# Designing a nanobody against holo-[acyl-carrier-protein] synthase, residue by residue

The target is holo-[acyl-carrier-protein] synthase from Bacillales, an enzyme that attaches the phosphopantetheine arm to acyl carrier protein. The sequence used here may be one domain of it.

Target sequence: MIEGTGIDVIEIERVEKAGKRLAERVLTDMERQEFERLEGRRRWEYLAGRYCVKEAYAKANGTGIGTNVSFQDITTVRSENGRPYLTVRREARRLHVSISHTHDLACAQVIIES

The binder is a nanobody of 122 residues, and its three CDR loops make the contacts discussed below.

Starting design: EVQLQASGGGLVQAGGSLRLSCAASGSFLLIYISAWYRQSPGKERELVAKSRNGVISYADSVKGRFTISNDAAKNTVDLQMNSLKPEDTAVYYCNAQVIVFTRGELILKNVWGQGTQVTVSS

This is the structural model for those sequences.
Amino acid sequence: MIEGTGIDVIEIERVEKAGKRLAERVLTDMERQEFERLEGRRRWEYLAGRYCVKEAYAKANGTGIGTNVSFQDITTVRSENGRPYLTVRREARRLHVSISHTHDLACAQVIIES
Amino acid sequence: EVQLQASGGGLVQAGGSLRLSCAASGSFLLIYISAWYRQSPGKERELVAKSRNGVISYADSVKGRFTISNDAAKNTVDLQMNSLKPEDTAVYYCNAQVIVFTRGELILKNVWGQGTQVTVSS
């Protein structure tokens, strides 16, 4: 049973302008390890994608970031076959995530399933 | 490489207790899911206990008798088995999904330990 869906889209340029201060607020310590190894455009695409994932989860869950879930509770990893996999502290429901980029935009979708 | 080492199996009389321990070693950041499975001869492997982000579940056949717990400092996942019955006889396997950082990426890896035999005599 699908319990919620969420989608978020952001301009990568906005993320780049916000810079490392946004990364400090949004990324978990583990995600920061990935971010720090990236440079240039790939770095800002990464941050934009992870930001979108976390906003999309909050929308799917029906809450905003900062009330019941923080940015630091949400970590995107990859499965061994390379697909994105979403982990959320104190969340046991099945989560599905997809992330996409154009040159200008990042987008993510989250589906919560019981 | 991440490896799981299960220990604590053995022979015990019905009504007794055993504590299984699963030690994770190698290069990893976090154990995300930990579980104990068991397999009796001629049967399929079955989930016994699972811990996912602090959410714990048990098979109906072991509820109230078995307790899964984690020690983050030692990177171990323990299964306390009380009030053991002959039908609990099986090879017990620990399983973990761990987050590793390799080749610049966060990867969720599924890792199995070798089995440890538990035999409960009547």

## The site on the target

The site combines three surfaces. A helix offers M30, E31, Q33, E34 and R37: one greasy side chain among charged and polar ones. Beside it, strands present T75 to S79, Y85, T87 and V88. Loops add E80 and the stretch R89 to R93, which is rich in arginine. In the starting model, CDR3 lay across helix and strands, CDR1 sat over M30 and the Y85/T87 strand, and CDR2 reached the arginine-rich loop.

Every structure and every outcome described here was computed, and none was measured.

## CDR1 at the helix, CDR3 at its far end

The first mutation was L29A, in CDR1. L29 rested against M30 of the target helix. The design ranked far lower than the starting design, which stayed the best so far. A29 still met M30, but with a much smaller side chain, and the backbone hydrogen bond from the binder's N110 to the target's E80 disappeared. The likely reason is lost greasy surface against M30.

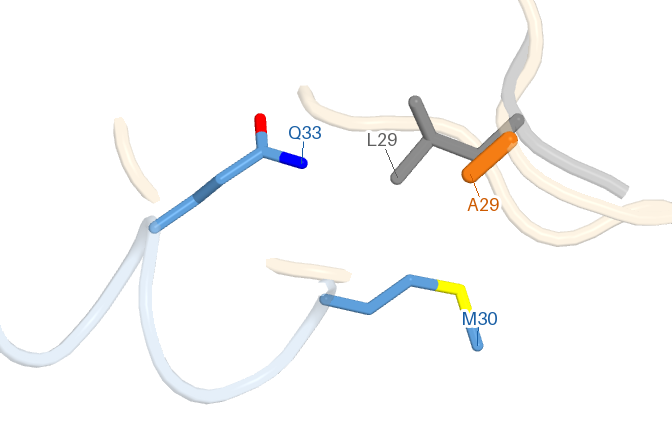
L29A in close-up, with the old side chain in gray, the new one in orange, and the target's M30 and Q33 in blue. These views use one predicted model apiece and draw its polar contacts as dashes; the description keeps to bonds found in a majority of the models.

G104N followed, in CDR3. G104 lay near E34 and R37 of the target, with only marginal contact. Predicted binding was essentially unchanged, so the mutation was not kept. N104 did form a hydrogen bond to R37 and lay against it. Perhaps a single polar contact with a charged side chain gains little over the water it replaces.

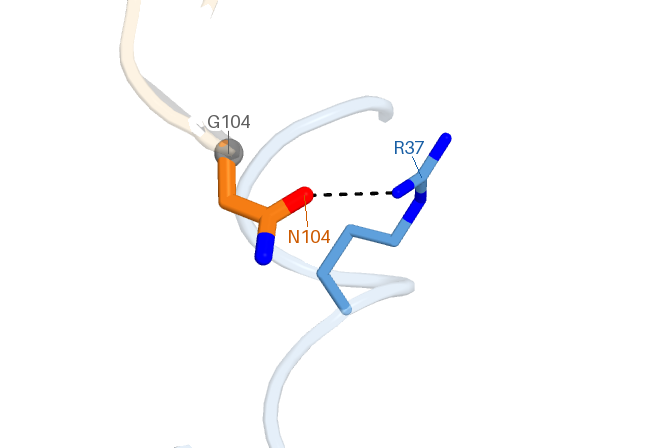
G104N in close-up, with the target's R37.

## The middle of CDR3, between helix and strand

L108K changed a CDR3 residue whose backbone paired with the backbone of R78 on the target strand, while its side chain lay against Y85. By the model, the design was far less likely to bind, and the starting design remained the best so far. No reliable placement emerged for K108, so its contacts cannot be described. A plausible cause is the charge, which suits a greasy and aromatic surface poorly.

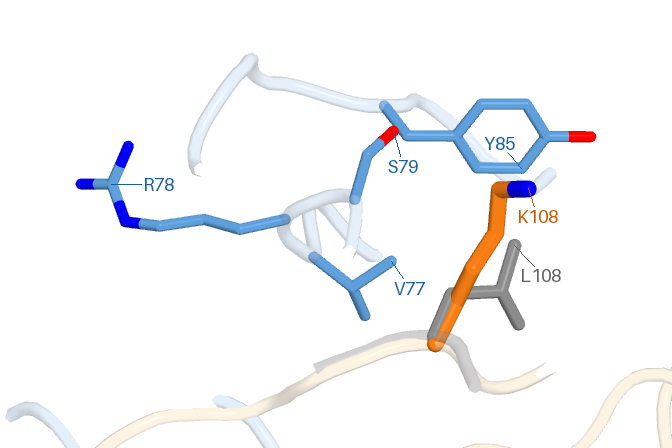
L108K in close-up, with the target's V77, R78, S79 and Y85.

L106S came next, two residues earlier in the loop. L106 touched M30, E31, E34 and V77 of the target, and its backbone made hydrogen bonds to E34 and to the backbone of R78. The design was predicted to bind far worse and was set aside. S106 could not be placed with confidence. Serine is small and polar, so it probably cannot replace leucine's greasy contact with M30 and V77.

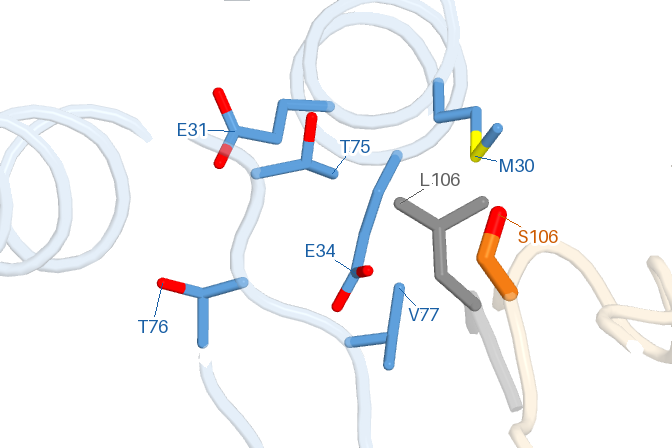
L106S in close-up, with the target's M30, E31, E34, T75, T76 and V77.

## CDR1 facing the strand

Y32T altered a CDR1 residue that lay against Y85 and T87 of the target. Predicted binding was improved, and this became the best design so far. T32 kept its contact with T87 but gave up Y85. Elsewhere, the binder's N53 gained contact with V88, a side-chain hydrogen bond to the backbone of E91 and a backbone pairing with R90, while N110 lost its bond to E80. The smaller side chain may have let CDR2 sit closer to the loop, though the model does not prove that link.

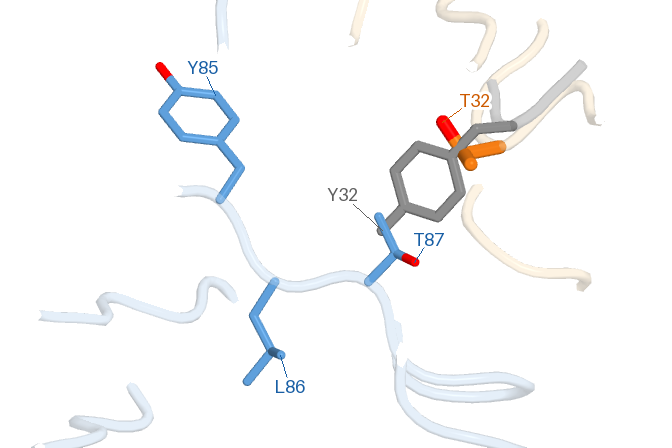
Y32T in close-up, with the target's Y85, L86 and T87.

## CDR3 against the strand and the helix

In L108W, the leucine being replaced touched V77 and Y85 of the target, with its backbone paired to R78. The design ranked lower than the best so far, which was retained. W108 kept all of those contacts, and N53 even gained a hydrogen bond to T87. The contact list therefore does not explain the drop; tryptophan's extra bulk is one possible cause.

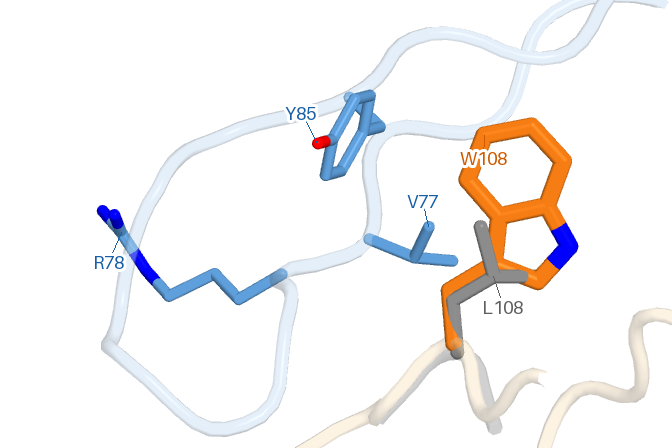
L108W in close-up, with the target's V77, R78 and Y85.

L106T returned to the leucine that touched M30, E31, E34 and V77 and whose backbone bonded to E34 and R78. The model rated the design far less likely to bind, and it was not carried forward. T106 had no trustworthy placement. Threonine is smaller and more polar than leucine, which probably leaves the greasy part of this contact unfilled.

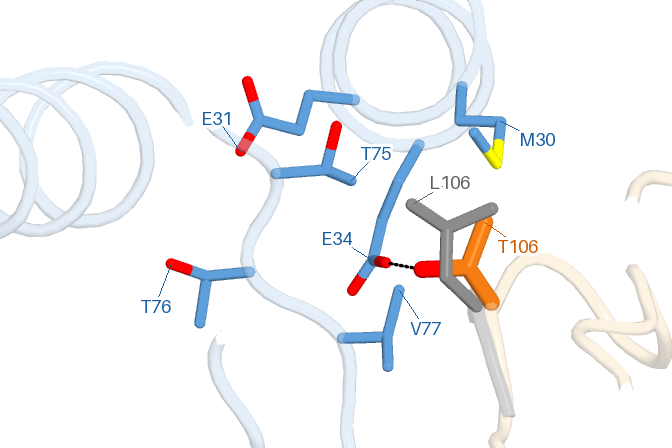
L106T in close-up, with the target's M30, E31, E34, T75, T76 and V77.

L106I tested a side chain as greasy as leucine and of the same size, in place of the same set of contacts. Predicted binding was greatly reduced, and the best design so far stood. I106 reproduced every contact of L106, and N53 gained a hydrogen bond to T87, but the binder's F101 lost its contact with E34. Since size and greasiness were matched, the different branching of isoleucine is the likeliest culprit.

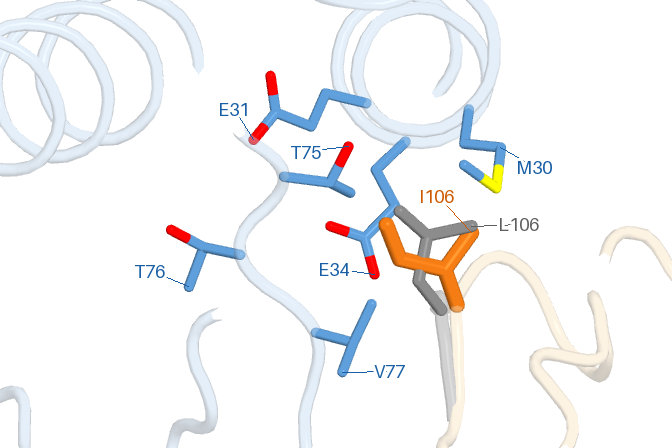
L106I in close-up, with the target's M30, E31, E34, T75, T76 and V77.

## The CDR1 tip over M30

L30E replaced a CDR1 leucine whose only contact was with M30 of the target. The design was predicted to bind better and became the new best so far. E30 still touched M30, and no other contact changed, so the contacts do not account for the gain. One possibility is that this position is open enough to water to favor a charged side chain over a greasy one.

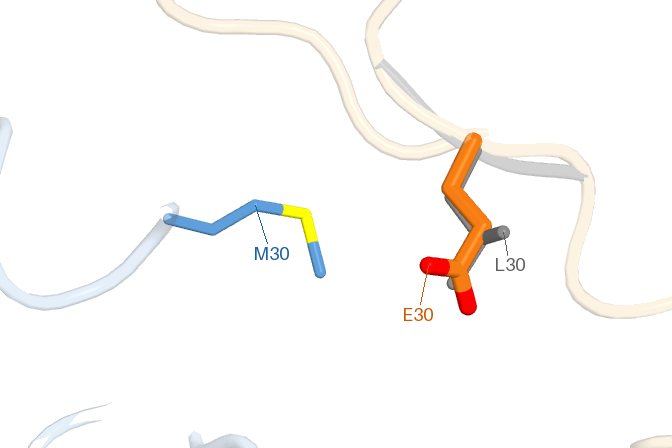
L30E in close-up, with the target's M30.

## CDR3 away from the surface, and back to its center

T102R changed a CDR3 residue with no steady contact to the target. It ranked about level with the best design so far, which was kept. R102 made no steady contact either, which fits the lack of any real effect.

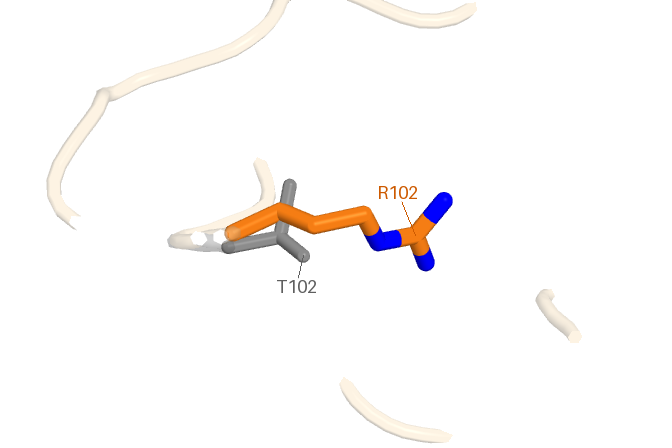
T102R in close-up, where no target residue is near enough to be drawn.

L106Q put a longer polar side chain at the position that met M30, E31, E34 and V77. The design ranked far lower and was dropped. Q106 had no dependable placement in the model. Glutamine is close to leucine in size, so its polarity is the more likely problem beside M30 and V77.

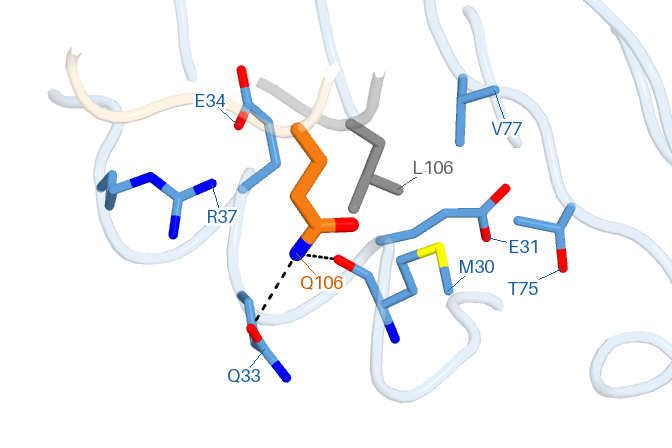
L106Q in close-up, with the target's M30, E31, Q33, E34, R37, T75 and V77.

## CDR2 at the arginine-rich loop

R52W acted on CDR2, where the side chain of R52 made a hydrogen bond to the backbone of A92 and lay against that residue. This design was predicted to bind worse, leaving the best so far in place. W52 still touched A92 but lost the hydrogen bond, and T32 lost its contact with T87. The missing polar contact is a reasonable explanation.

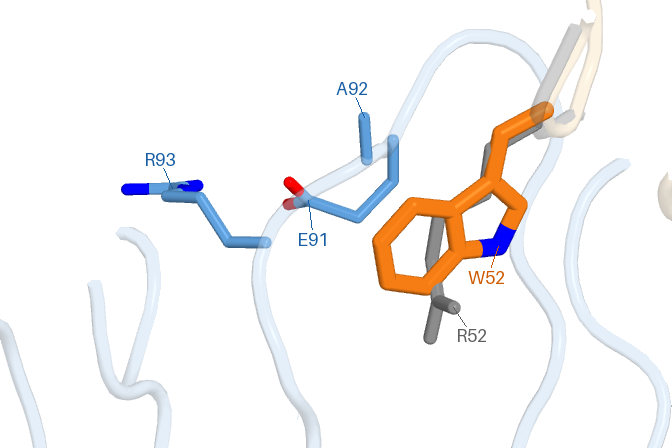
R52W in close-up, with the target's E91, A92 and R93.

## Two CDR3 residues over M30 and V77

L106H exchanged the same central leucine, with its contacts to M30, E31, E34 and V77, for a polar ring. Predicted binding was much reduced, and the mutation was rejected. H106 kept both backbone bonds and gained side-chain hydrogen bonds to Q33 and to the backbone of M30. However, it lost E31, while F101 lost Q33 and E34, and L108 lost V77. The new polar bonds apparently did not repay the disturbed greasy contacts.

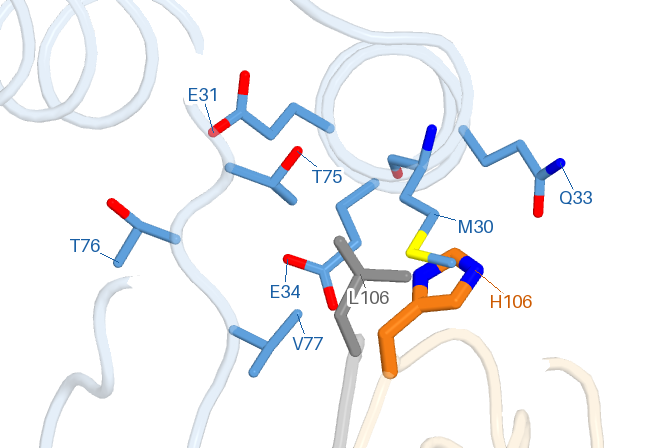
L106H in close-up, with the target's M30, E31, Q33, E34, T75, T76 and V77.

I99L concerned a CDR3 residue resting on M30 and V77. By the model, the design was far less likely to bind than the best so far, which was left unchanged. L99 touched the same two residues, but contacts vanished elsewhere: T32 with T87, L108 with Y85, and the salt bridge between K109 and E80. The two side chains are equally greasy and equal in size, so their difference in shape probably matters.

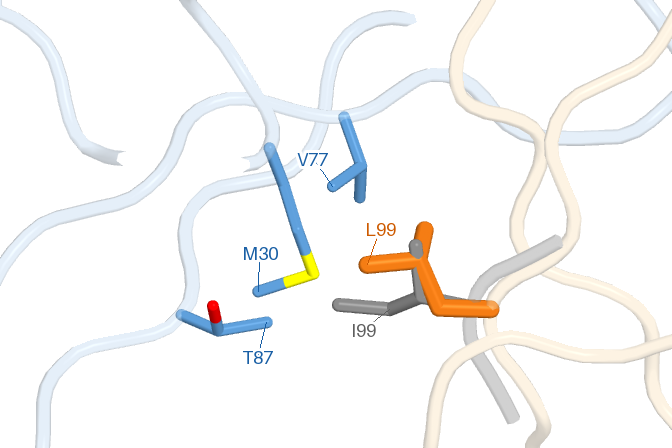
I99L in close-up, with the target's M30, V77 and T87.

## CDR2 at the loop once more

R52K again replaced the arginine that bonded to the backbone of A92 and lay against it. The design ranked higher and became the best so far. K52 kept both contacts and the positive charge, so the contacts show continuity without explaining the improvement.

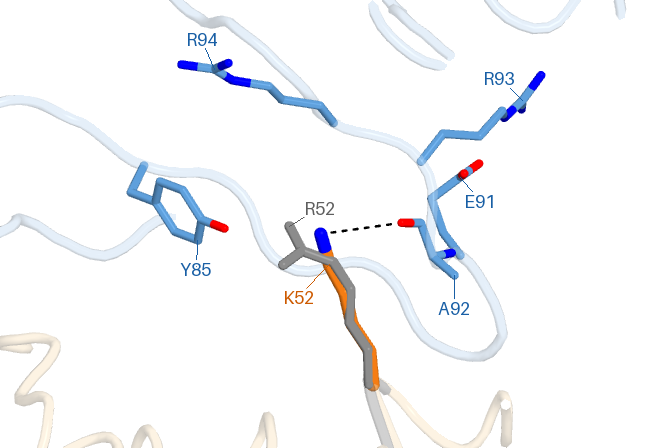
R52K in close-up, with the target's Y85, E91, A92, R93 and R94.

K52Y then replaced that lysine, with its hydrogen bond to the backbone of A92 and its contact with the same residue. Predicted binding was reduced, and K52 was retained. Y52 still touched A92 but made no hydrogen bond to it. As with tryptophan, an aromatic ring seems a poor substitute for a long, charged side chain here.

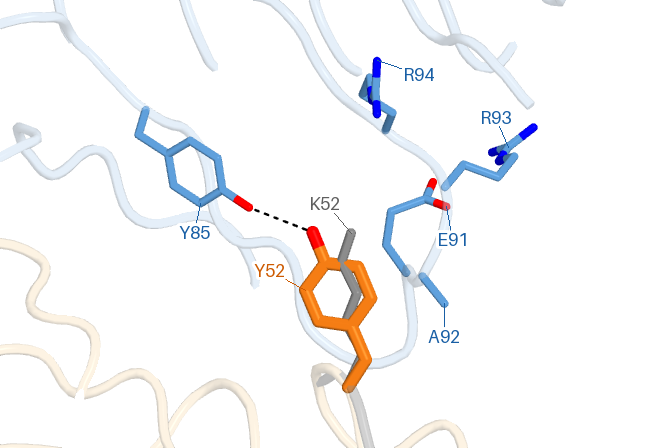
K52Y in close-up, with the target's Y85, E91, A92, R93 and R94.

## The whole interface

The best design overall was the one reached with R52K. It carried three mutations, Y32T, L30E and R52K, and ranked far higher than the starting design.

Final design: EVQLQASGGGLVQAGGSLRLSCAASGSFLEITISAWYRQSPGKERELVAKSKNGVISYADSVKGRFTISNDAAKNTVDLQMNSLKPEDTAVYYCNAQVIVFTRGELILKNVWGQGTQVTVSS

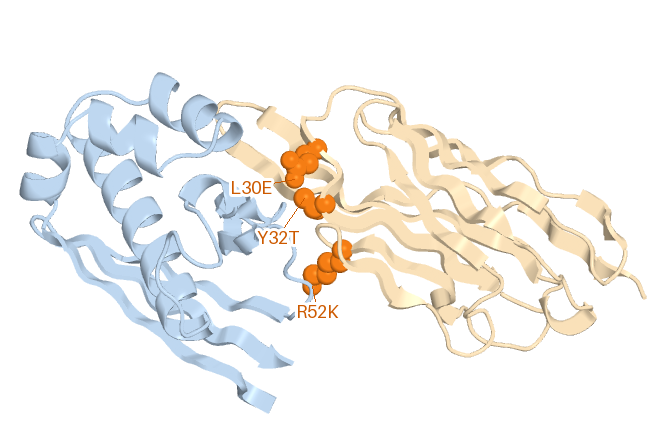
The whole final complex, with the target in pale blue, the binder in pale orange, and the side chains that differ from the start as orange spheres.

## What this target wants from a binder

The predictions favor a greasy CDR3 core set against M30 and V77. Position 106 was the most demanding: serine, threonine, glutamine, histidine and even isoleucine all ranked far below leucine. Position 99 favored isoleucine over leucine, so shape appears to count as well as greasiness. At 108, leucine was preferred to both lysine and tryptophan, which argues against charge and perhaps against bulk. In CDR1, leucine at 29 was strongly preferred to alanine.

The rim followed different rules. Glutamate at 30 and threonine at 32 were each favored over the original residue, though only one replacement was tried at each. At 52, lysine ranked above arginine, and both ranked above the aromatics tried, consistent with a long, positively charged side chain that bonds to the backbone of A92. N53, F101 and K109 also made contacts in the final model but were never varied, so their importance remains untested.

Two cautions follow. New hydrogen bonds did not guarantee a better prediction, as G104N and L106H showed, and an intact contact list did not guarantee a good one, as L106I and L108W showed. The safest course the predictions suggest is to preserve the CDR3 core and explore the rim.